# A nanobody against an actinomycete molybdenum cofactor biosynthesis protein

The surface covered by this nanobody, on a molybdenum cofactor biosynthesis protein from Actinomycetes, comprised an exposed β-strand with neighbouring helices and loops. It offered backbone hydrogen-bonding groups and aliphatic side chains, bordered by polar and charged residues. All structures and changes in binding described here were computed, not measured.

Target sequence: MAEKTDTTDLLGRDASHELDDVNEPDDAFLFASEKEQSVQAPRRALVVIVTDHPDDTAQDTSRLAGELLAEADFTVDGAVIVRSKKSKIRQAIETGVVGGVDLVLTIGGTGVGPRDKTPEATRAVLDQMVPGVAQALRSSGQACGAVDACTSRGISGVSGSTVIVNVASSRAAVRDGMATLTPLVHYLVDQLQKSSV

Starting nanobody sequence: DVQLVESGGGLVQPGGSLRLSCAASGFISSIEGMSWFRQAPGKEREFIGAIDWDDGSTYYADSEKGRFTISRDNSKNTLYLQMNSLRPEDTAVYYCAASELYIIGFPGLYDYWGQGTLVTVSS

Here is the predicted structure of the unmutated complex.
């Protein structure tokens, strides 16, 4: 591991935002789920940025995604940037799956343009579709006015022990999407680690 | 198979400059990105920056913006790191890394590494 492990991945010292038995049911359910997950080691994520223009904008997107993932208790210290070719997008996603990360987050390539290939590349890797995550991203994007999020062809699912989620590329889509998807991903990762139903 | 050989390290005074080279050979047509890392004694390997091997665009770690410049010479398949305004804390073994994907940071994703070249910044 090339980086320092100075995050709050240690047990028992995290500040709880709410007490379990005093919250409204919806809020208490969400916070209780996140609270249970924070007892375990931080989850690993790989960011895959799909763009034909790997410039300062792509690098800023990578930095934003990394900051938001770290706030949600994921460990991310780099990203993969690929041109919008189905084979390269698939290769980048598979690198995360083989590397054993808990989440592969793709950003970009989810529109209706002739170069938008991320959903097709992702579908080739998935063992199971989990369309509820992608649906949540579209619904939340509609509510906050992120047009590329609510019209996104992005998909979501699992491959092996890795959750894979497609997110649209605008700054609004990334900010809103990260707030929406991260607790859902933690829940799915918990399910993948269970040995029984 | 890709081989990377770093060179150009040595002793330099504070405030000085140094240019490192990384010569790539072998099946380099599959390489999409190259990066520089460094490792100071007792420290973990630190990302300096990356270059997209196709179009030459560069990315730098926030701490290194302004002093270091990454470039390449396609005709020689060589990656360069120009280091200016060197400080004693820049003393480290500098590594070149390459991948079939353009990667920013995360050293565990790089398949090919050089042996490193030592840079010592000292009066």
């Amino acid at each position: 591991m090339a980086e320092k492990t100075d995050t709050t991945d240690l047990l028992g010292r995290d500040a709880s935002h709410e007490l379990d038995d005093v919250n409204e049911p919806d809020d208490a359910f969400l916070f209780a789920s996140e609270k249970e997950q924070s007892v375990q080691a931080p989850r690993r994520a790989l960011v895959v940025i799909v763009t034909d223009h790997p410039d300062d904008t792509a690098q800023d997107t990578s930095r934003l995604a990394g900051e938001l993932l770290a706030e949600a208790d994921f460990t991310v210290d780099g990203a993969v940037i690929v041109r919008s070719k189905k084979s390269k997008i698939r290769q980048a996603i598979e690198t995360g799956v083989v590397g054993g990360v808990d989440l592969v987050l793709t950003i970009g390539g989810t529109g209706v343009g002739p170069r938008d290939k991320t959903p097709e590349a992702t579908r080739a890797v998935l063992d199971q579709m989990v369309p509820g995550v992608a649906q949540a991203l579209r619904s939340s994007g509609q509510a906050c006015g992120a047009v590329d999020a609510c019209t996104s062809r992005g998909i979501s699912g699992v491959s092996g022990s890795t959750v894979i989620v497609n997110v649209a590329s605008s700054r609004a889509a990334v900010r809103d999407g990260m707030a929406t998807l991260t607790p859902l991903v933690h829940y799915l990762v918990d399910q993948l680690q269970k040995s029984s139903v | 198979d890709v081989q990377l050989v770093e060179s150009g390290g040595g002793l330099v005074q504070p405030g000085g400059s140094l240019r490192l080279s990384c010569a790539a050979s072998g099946f380099i047509s599959s390489i999409e990105g190259m990066s520089w890392f460094r490792q100071a004694p007792g420290k973990e390997r630190e990302f300096i920056g990356a270059i997209d091997w196709d179009d030459g665009s560069t990315y730098y770690a926030d701490s290194e913006k302004g002093r270091f410049t990454i470039s390449r010479d396609n005709s020689k398949n060589t990656l360069y790191l120009q280091m200016n305004s060197l400080r004693p804390e820049d003393t480290a073994v500098y590594y070149c890394a390459a991948s079939e994907l353009y990667i920013i940071g995360f050293p565990g994703l790089y398949d090919y590494w050089g042996q490193g070249t030592l840079v010592t910044v000292s009066s």

Numbering ran sequentially along each chain, without an antibody scheme. The binder's CDR3 loop lay along target Asp77 to Ile81, while CDR2 met target Gln59, Arg63 and Arg83. Each round made substitutions in the best design so far, called the reference, and compared the variant with it.

## Round 1: p.Ile104Ser + p.Gly105Leu

The p.Ile104Ser + p.Gly105Leu variant was predicted to bind worse than the starting design. Binder Ile104 had shared a backbone hydrogen bond with target Ala79 and rested against Ile81, while binder Gly105 grazed target Asp77 and Gly78. The variant could not be placed reliably, and neither substitution could be blamed alone.

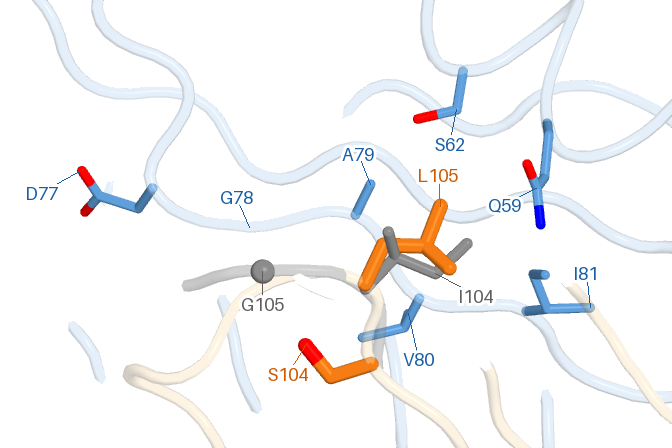
The p.Ile104Ser + p.Gly105Leu substitutions, with old side chains in gray, new ones in orange and target residues, including Asp77 to Ile81, in blue. These views use one predicted model apiece and draw its polar contacts as dashes; some don't hold up in repeat predictions, and the text doesn't count them.

## Round 2: p.Glu100Ser + p.Leu101Thr

Grafting p.Glu100Ser + p.Leu101Thr onto the reference greatly loosened its predicted grip. Binder Glu100 had hydrogen-bonded to target Gln91, and binder Leu101 had nestled among target Val80, Gln91 and Ala92. No dependable pose emerged. The shorter side chains may have sacrificed the polar contact, the nonpolar packing or both.

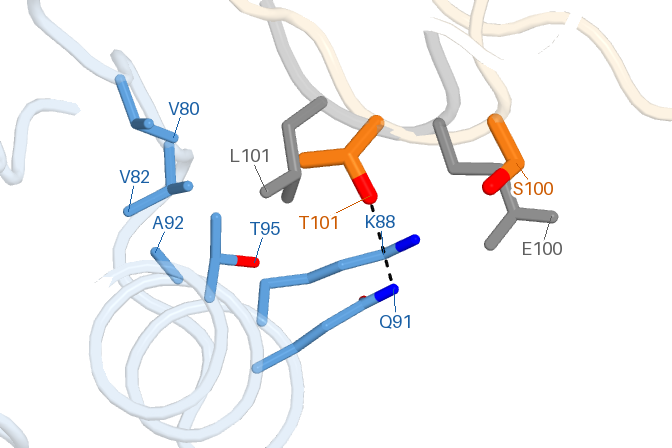
The p.Glu100Ser + p.Leu101Thr substitutions beside target Val80, Lys88, Gln91 and Ala92.

## Round 3: p.Leu109Tyr

Here p.Leu109Tyr raised predicted binding, and the variant became the reference. Leucine at this CDR3 position had leaned on target Thr95. With a shift in pose, tyrosine kept that contact, reached target Leu46 and Asp77, and hydrogen-bonded to Asp77. A broad ring tipped with a hydroxyl appeared to suit a patch where nonpolar surface adjoined a carboxylate.

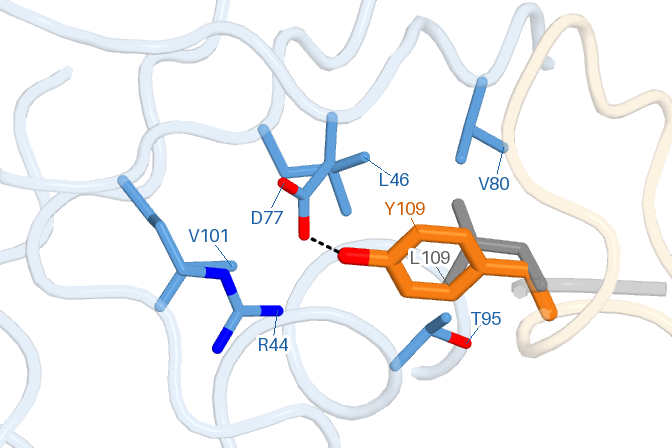
The p.Leu109Tyr substitution with target Leu46, Asp77 and Thr95.

## Round 4: p.Leu101Asp

The p.Leu101Asp variant was predicted to bind far worse. The binder's leucine had fitted against target Val80, Gln91 and Ala92, whereas aspartate gave no trustworthy model of the complex. Stripping water from a carboxylate is costly, and this largely nonpolar site probably offered little in return.

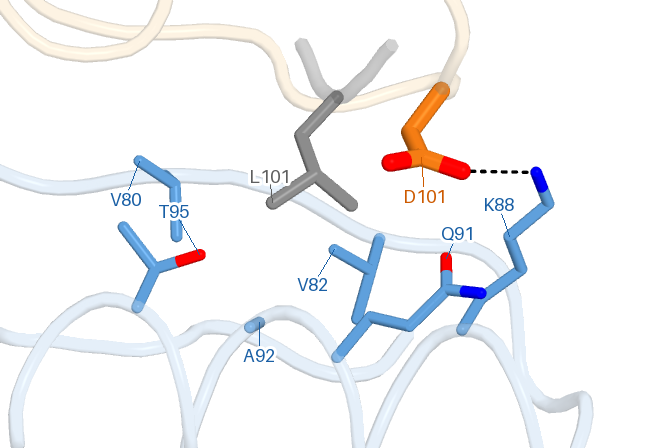
The p.Leu101Asp substitution among target Val80, Gln91 and Ala92.

## Round 5: p.Leu101Tyr

Introducing p.Leu101Tyr into the reference sharply weakened its modelled grip. The leucine's packing against target Val80, Gln91 and Ala92 gave way to an uncertain pose. Tyrosine has ample nonpolar surface, so the result suggested that the site also selected for size and shape.

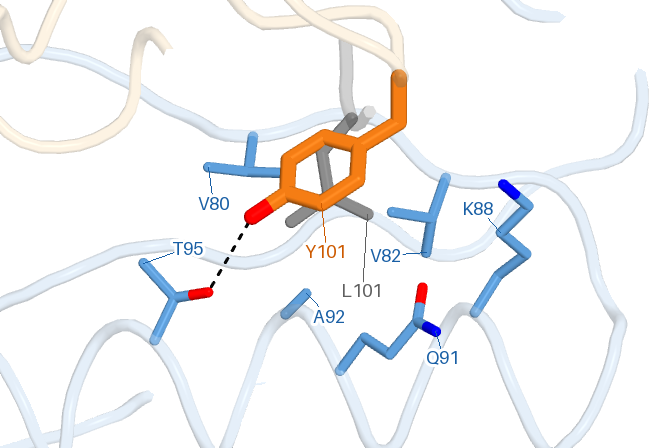
The p.Leu101Tyr substitution facing target Val80, Gln91 and Ala92.

## Round 6: p.Ile104Asp + p.Phe106Leu

Here p.Ile104Asp + p.Phe106Leu greatly lowered computed binding. In the reference, binder Ile104 paired its backbone with target Ala79, and binder Phe106 lay against target Asp77. The variant's placement was unresolved. A new negative charge near Asp77 could have been unfavourable, but its effect was inseparable from the loss of the ring.

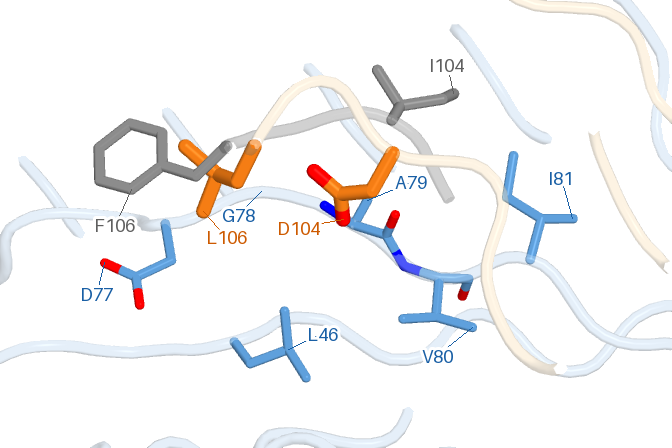
The p.Ile104Asp + p.Phe106Leu variant laid onto the reference pose, beside target Leu46 and Asp77 to Ile81.

## Round 7: p.Tyr102Phe + p.Tyr109Arg

The p.Tyr102Phe + p.Tyr109Arg variant was expected to bind far worse. Binder Phe102 preserved the backbone hydrogen bond and packing with target Ile81. Binder Arg109 touched target Thr95 and Gly99 and bonded to the Thr95 backbone, but gave up Leu46 and Asp77 and brought its positive charge near target Arg44.

Elsewhere, binder Glu100 lost its hydrogen bond to target Gln91, although binder Ile104 and Phe106 gained packing with target Ile81 and Leu46, respectively. The contacts pointed toward position 109, but the paired substitutions left the cause open.

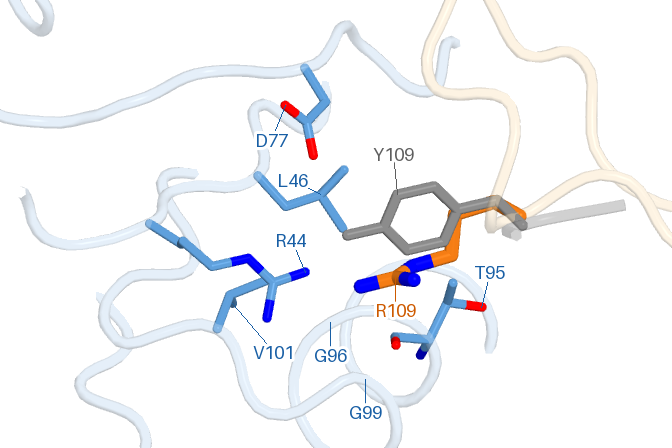
The p.Tyr109Arg substitution with target Arg44, Leu46, Asp77, Thr95 and Gly99.

## Round 8: p.Leu101Ala

Grafting p.Leu101Ala onto the reference severely loosened its predicted grip, and no reliable pose was found. A methyl group presumably could not fill the space that leucine occupied among target Val80, Gln91 and Ala92. Together with the aspartate and tyrosine variants, this argued for an aliphatic side chain of about leucine's size.

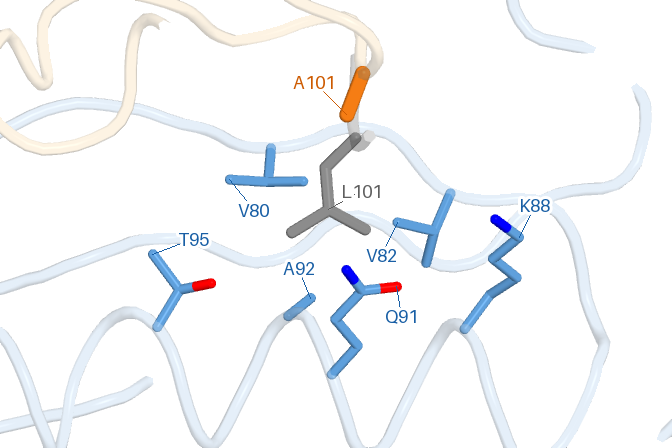
The p.Leu101Ala substitution near target Val80, Gln91 and Ala92.

## Round 9: p.Tyr109Asn

Here p.Tyr109Asn lowered predicted binding. Tyrosine had spanned target Leu46, Asp77 and Thr95, while asparagine, apparently too short to replace it, only brushed Val80.

The pose moved, separating binder Asp54 and Asp55 from their salt bridges with target Arg83 and breaking the backbone hydrogen bond from binder Thr58 to target Gln59. A new bridge from binder Glu32 to Arg83, and packing of binder Leu101 and Tyr102 against target Lys88 and Val80, respectively, evidently did not compensate.

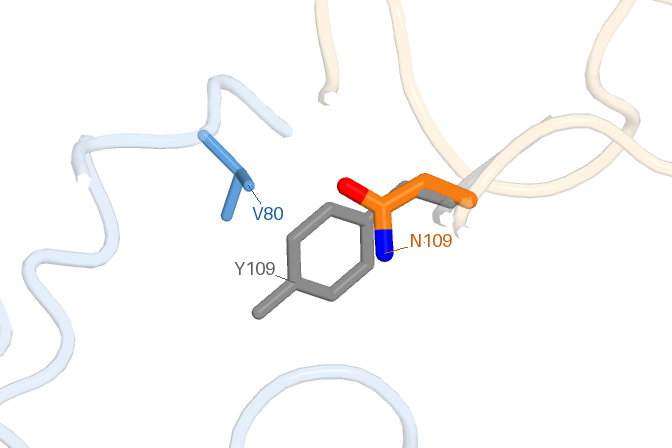
The p.Tyr109Asn substitution near target Val80, with the reference binder laid onto the new pose.

## Round 10: p.Ile104Ala + p.Phe106Arg

The p.Ile104Ala + p.Phe106Arg variant was predicted to bind far better and became the reference. Binder Ala104 retained the backbone hydrogen bond to target Ala79. Where phenylalanine had simply rested on target Asp77, binder Arg106 added a salt bridge and a backbone-to-backbone hydrogen bond, despite the nearby positive charge of target Arg44.

Binder Tyr59 also gained a hydrogen bond to target Ser62, and binder Leu101 reached target Thr95. Charge complementarity and extended backbone pairing offered a plausible explanation, although neither substitution was tested alone.

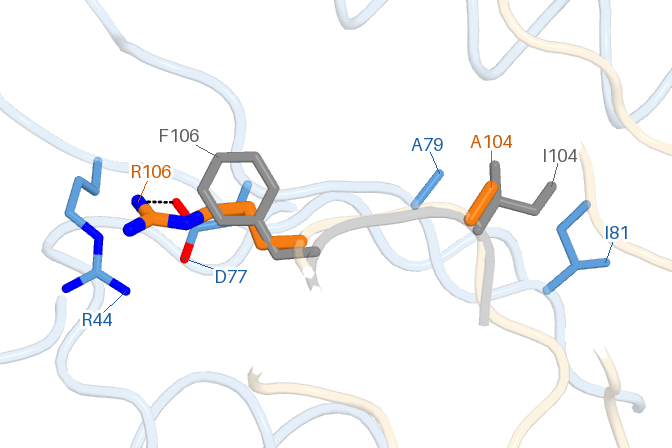
The p.Ile104Ala + p.Phe106Arg substitutions with target Arg44, Asp77, Ala79 and Ile81.

## Round 11: p.Gly105Thr

Adding p.Gly105Thr to the reference greatly weakened its computed grip. The binder's glycine had made only glancing contact with target Asp77 and Gly78, yet threonine left the complex without a credible pose. Glycine may have allowed a close approach or a backbone conformation unavailable to larger residues, a reading also consistent with round 1.

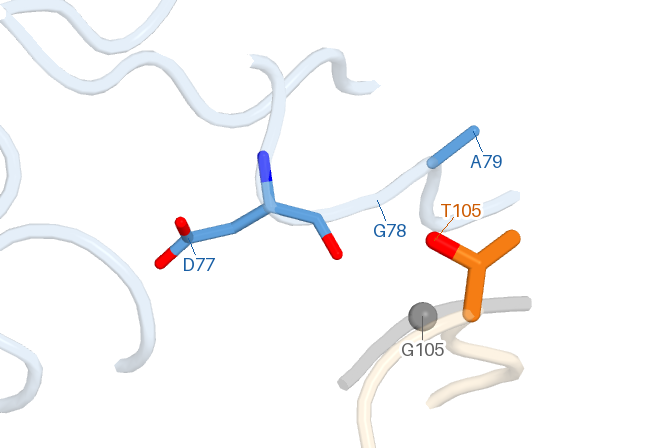
The p.Gly105Thr variant laid onto the reference pose, beside target Asp77, Gly78 and Ala79.

## Round 12: p.Asp55Ser

Here p.Asp55Ser raised predicted binding and was carried into the reference. The CDR2 aspartate had formed a salt bridge with target Arg83, whereas serine merely skimmed target Pro54 and Arg83. These contacts did not explain the gain. With binder Asp52 and Asp54 also engaging Arg83, relief of crowded negative charge was one possibility.

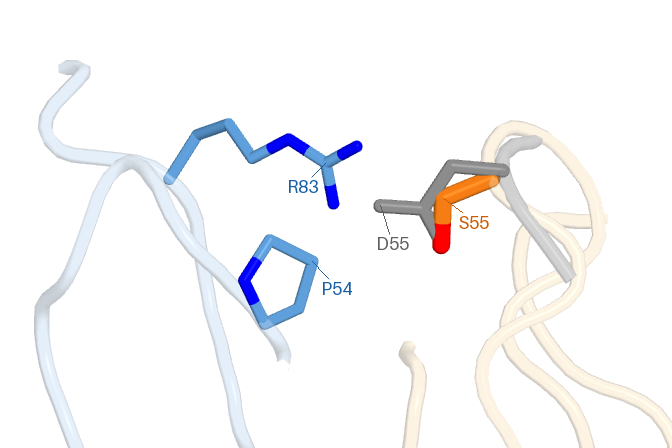
The p.Asp55Ser substitution beside target Pro54 and Arg83.

## Round 13: p.Tyr59Thr

The p.Tyr59Thr variant was modelled as binding worse. The CDR2 tyrosine had covered target Gln59, Ser62, Arg63 and Ile81 and hydrogen-bonded to Ser62. Threonine offered only a hydrogen bond to Gln59. Target Arg63 also lost its bonds to binder Tyr60 and Asp62, and binder Tyr102 left target Pro54, suggesting that the ring had supported neighbouring contacts.

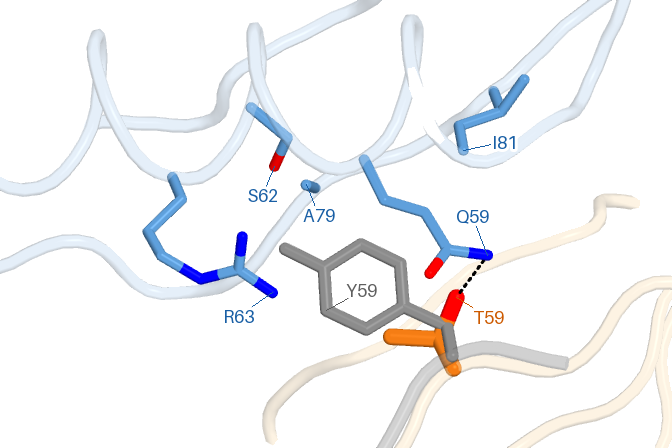
The p.Tyr59Thr substitution with target Gln59, Ser62, Arg63 and Ile81.

## Round 14: p.Tyr59Asn

Grafting p.Tyr59Asn onto the reference loosened its predicted grip. Of the tyrosine's contacts, asparagine kept only the packing against target Gln59. The backbone hydrogen bond from binder Tyr60 to target Arg63 disappeared, as did contact between binder Tyr102 and target Pro54. Again, a small polar group seemed unable to replace the ring.

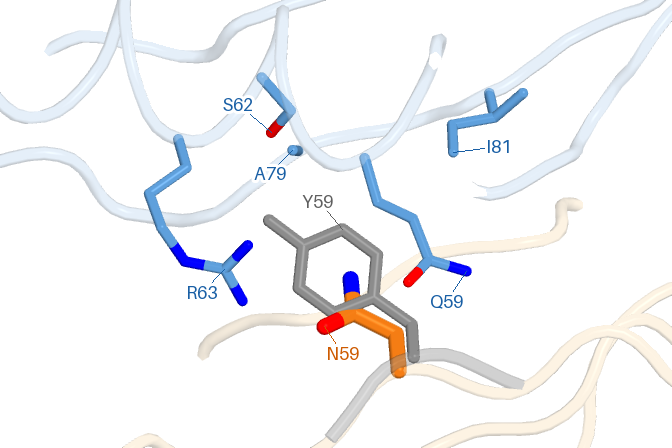
The p.Tyr59Asn substitution facing target Gln59, Ser62, Arg63 and Ile81.

## Round 15: p.Asp54Glu

Here p.Asp54Glu kept computed binding about steady, and the reference retained aspartate. Either acid formed a salt bridge with target Arg83, whose flexible side chain could probably accommodate the extra methylene group.

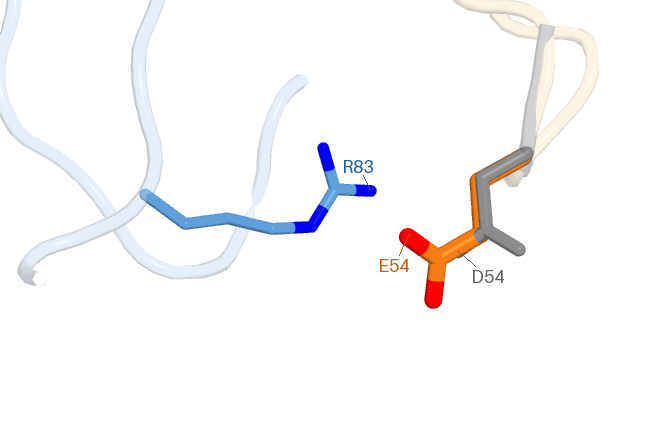
The p.Asp54Glu substitution beside target Arg83.

## Round 16: p.Tyr109Val

The p.Tyr109Val variant was predicted to bind far worse and could not be positioned with confidence. Valine lacked both the reach of the ring across target Leu46, Asp77 and Thr95 and a hydroxyl for bonding to Asp77. Nonpolar character alone appeared insufficient at this binder position.

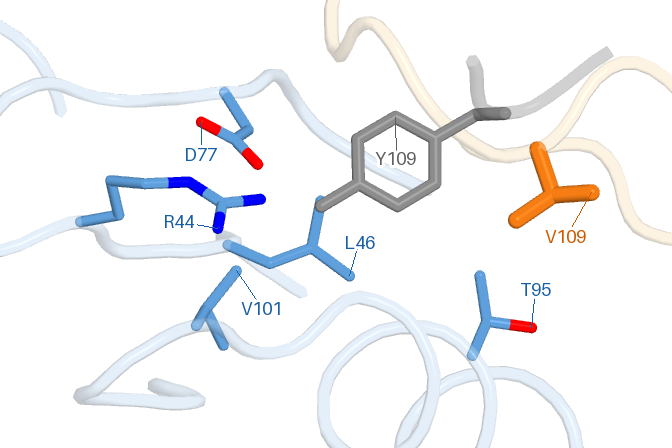
The p.Tyr109Val variant laid onto the reference pose, near target Leu46, Asp77 and Thr95.

## Round 17: p.Ser57Arg

Introducing p.Ser57Arg into the reference greatly loosened its modelled grip. Binder Ser57 had hydrogen-bonded to target Gln59 and the Pro54 backbone. Arginine kept the latter bond, lay against target Asp55 and formed a salt bridge with target Asp56.

However, the pose changed: binder Tyr59 lost its hydrogen bond to target Ser62 and its packing with Ile81, and binder Tyr102 parted from target Pro54. Accommodating the long side chain probably cost more than the new bridge returned.

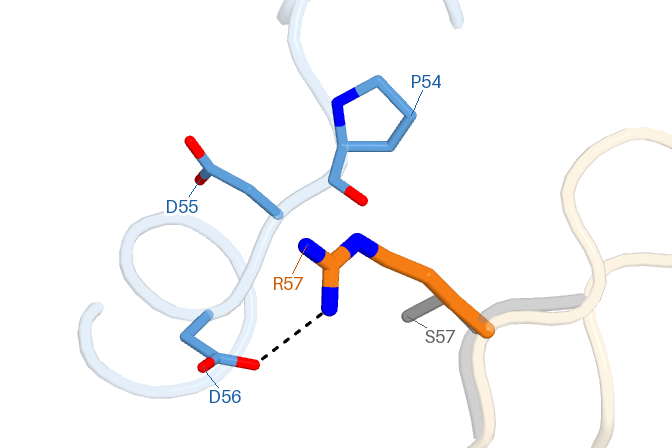
The p.Ser57Arg substitution with target Pro54, Asp55 and Asp56, with the reference binder laid onto the new pose.

## What the target wanted from a binder

The best design overall was the reference established in round 12. It carried p.Asp55Ser + p.Ile104Ala + p.Phe106Arg + p.Leu109Tyr and was predicted to bind far better than the starting nanobody, through a confidently modelled interface.

Final nanobody sequence: DVQLVESGGGLVQPGGSLRLSCAASGFISSIEGMSWFRQAPGKEREFIGAIDWDSGSTYYADSEKGRFTISRDNSKNTLYLQMNSLRPEDTAVYYCAASELYIAGRPGYYDYWGQGTLVTVSS

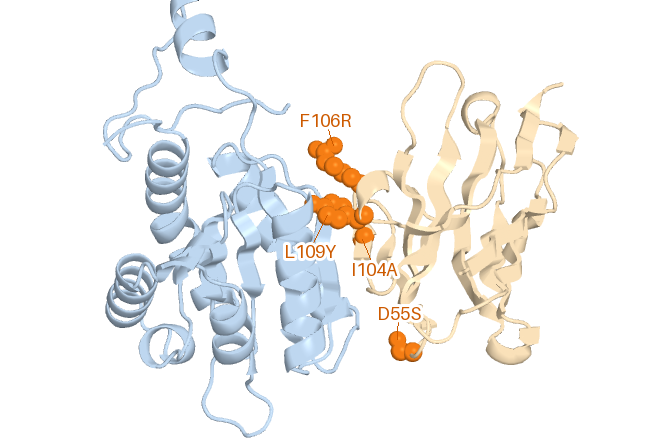
The whole final complex, with the target in pale blue, the binder in pale orange and side chains that differ from the start as orange spheres.

The predictions favoured a CDR3 whose backbone paired with the target's, joining binder Tyr102, Ala104 and Arg106 to target Ile81, Ala79 and Asp77, respectively. Around that pairing, they preferred leucine at binder position 101 to fit between strand and helix, glycine at 105, and tyrosine at 109 for combined packing and hydrogen bonding. A small residue at 104 and an arginine at 106, facing target Asp77, were favoured as a pair.

In CDR2, the predictions preferred tyrosine at 59 against the target helix and serines at 55 and 57. Acids at binder positions 52 and 54 engaged target Arg83, with either aspartate or glutamate serving at 54. Salt bridges from binder Glu32 to target Lys88 and from binder Asp62 to target Arg63 were also present, though never tested by substitution.

The changes to avoid, by these predictions, were acidic, tiny or aromatic replacements for binder Leu101, added bulk at 105 or 57, and loss of the rings at 59 and 109. An added salt bridge did not ensure better predicted binding when the surrounding fit was disturbed.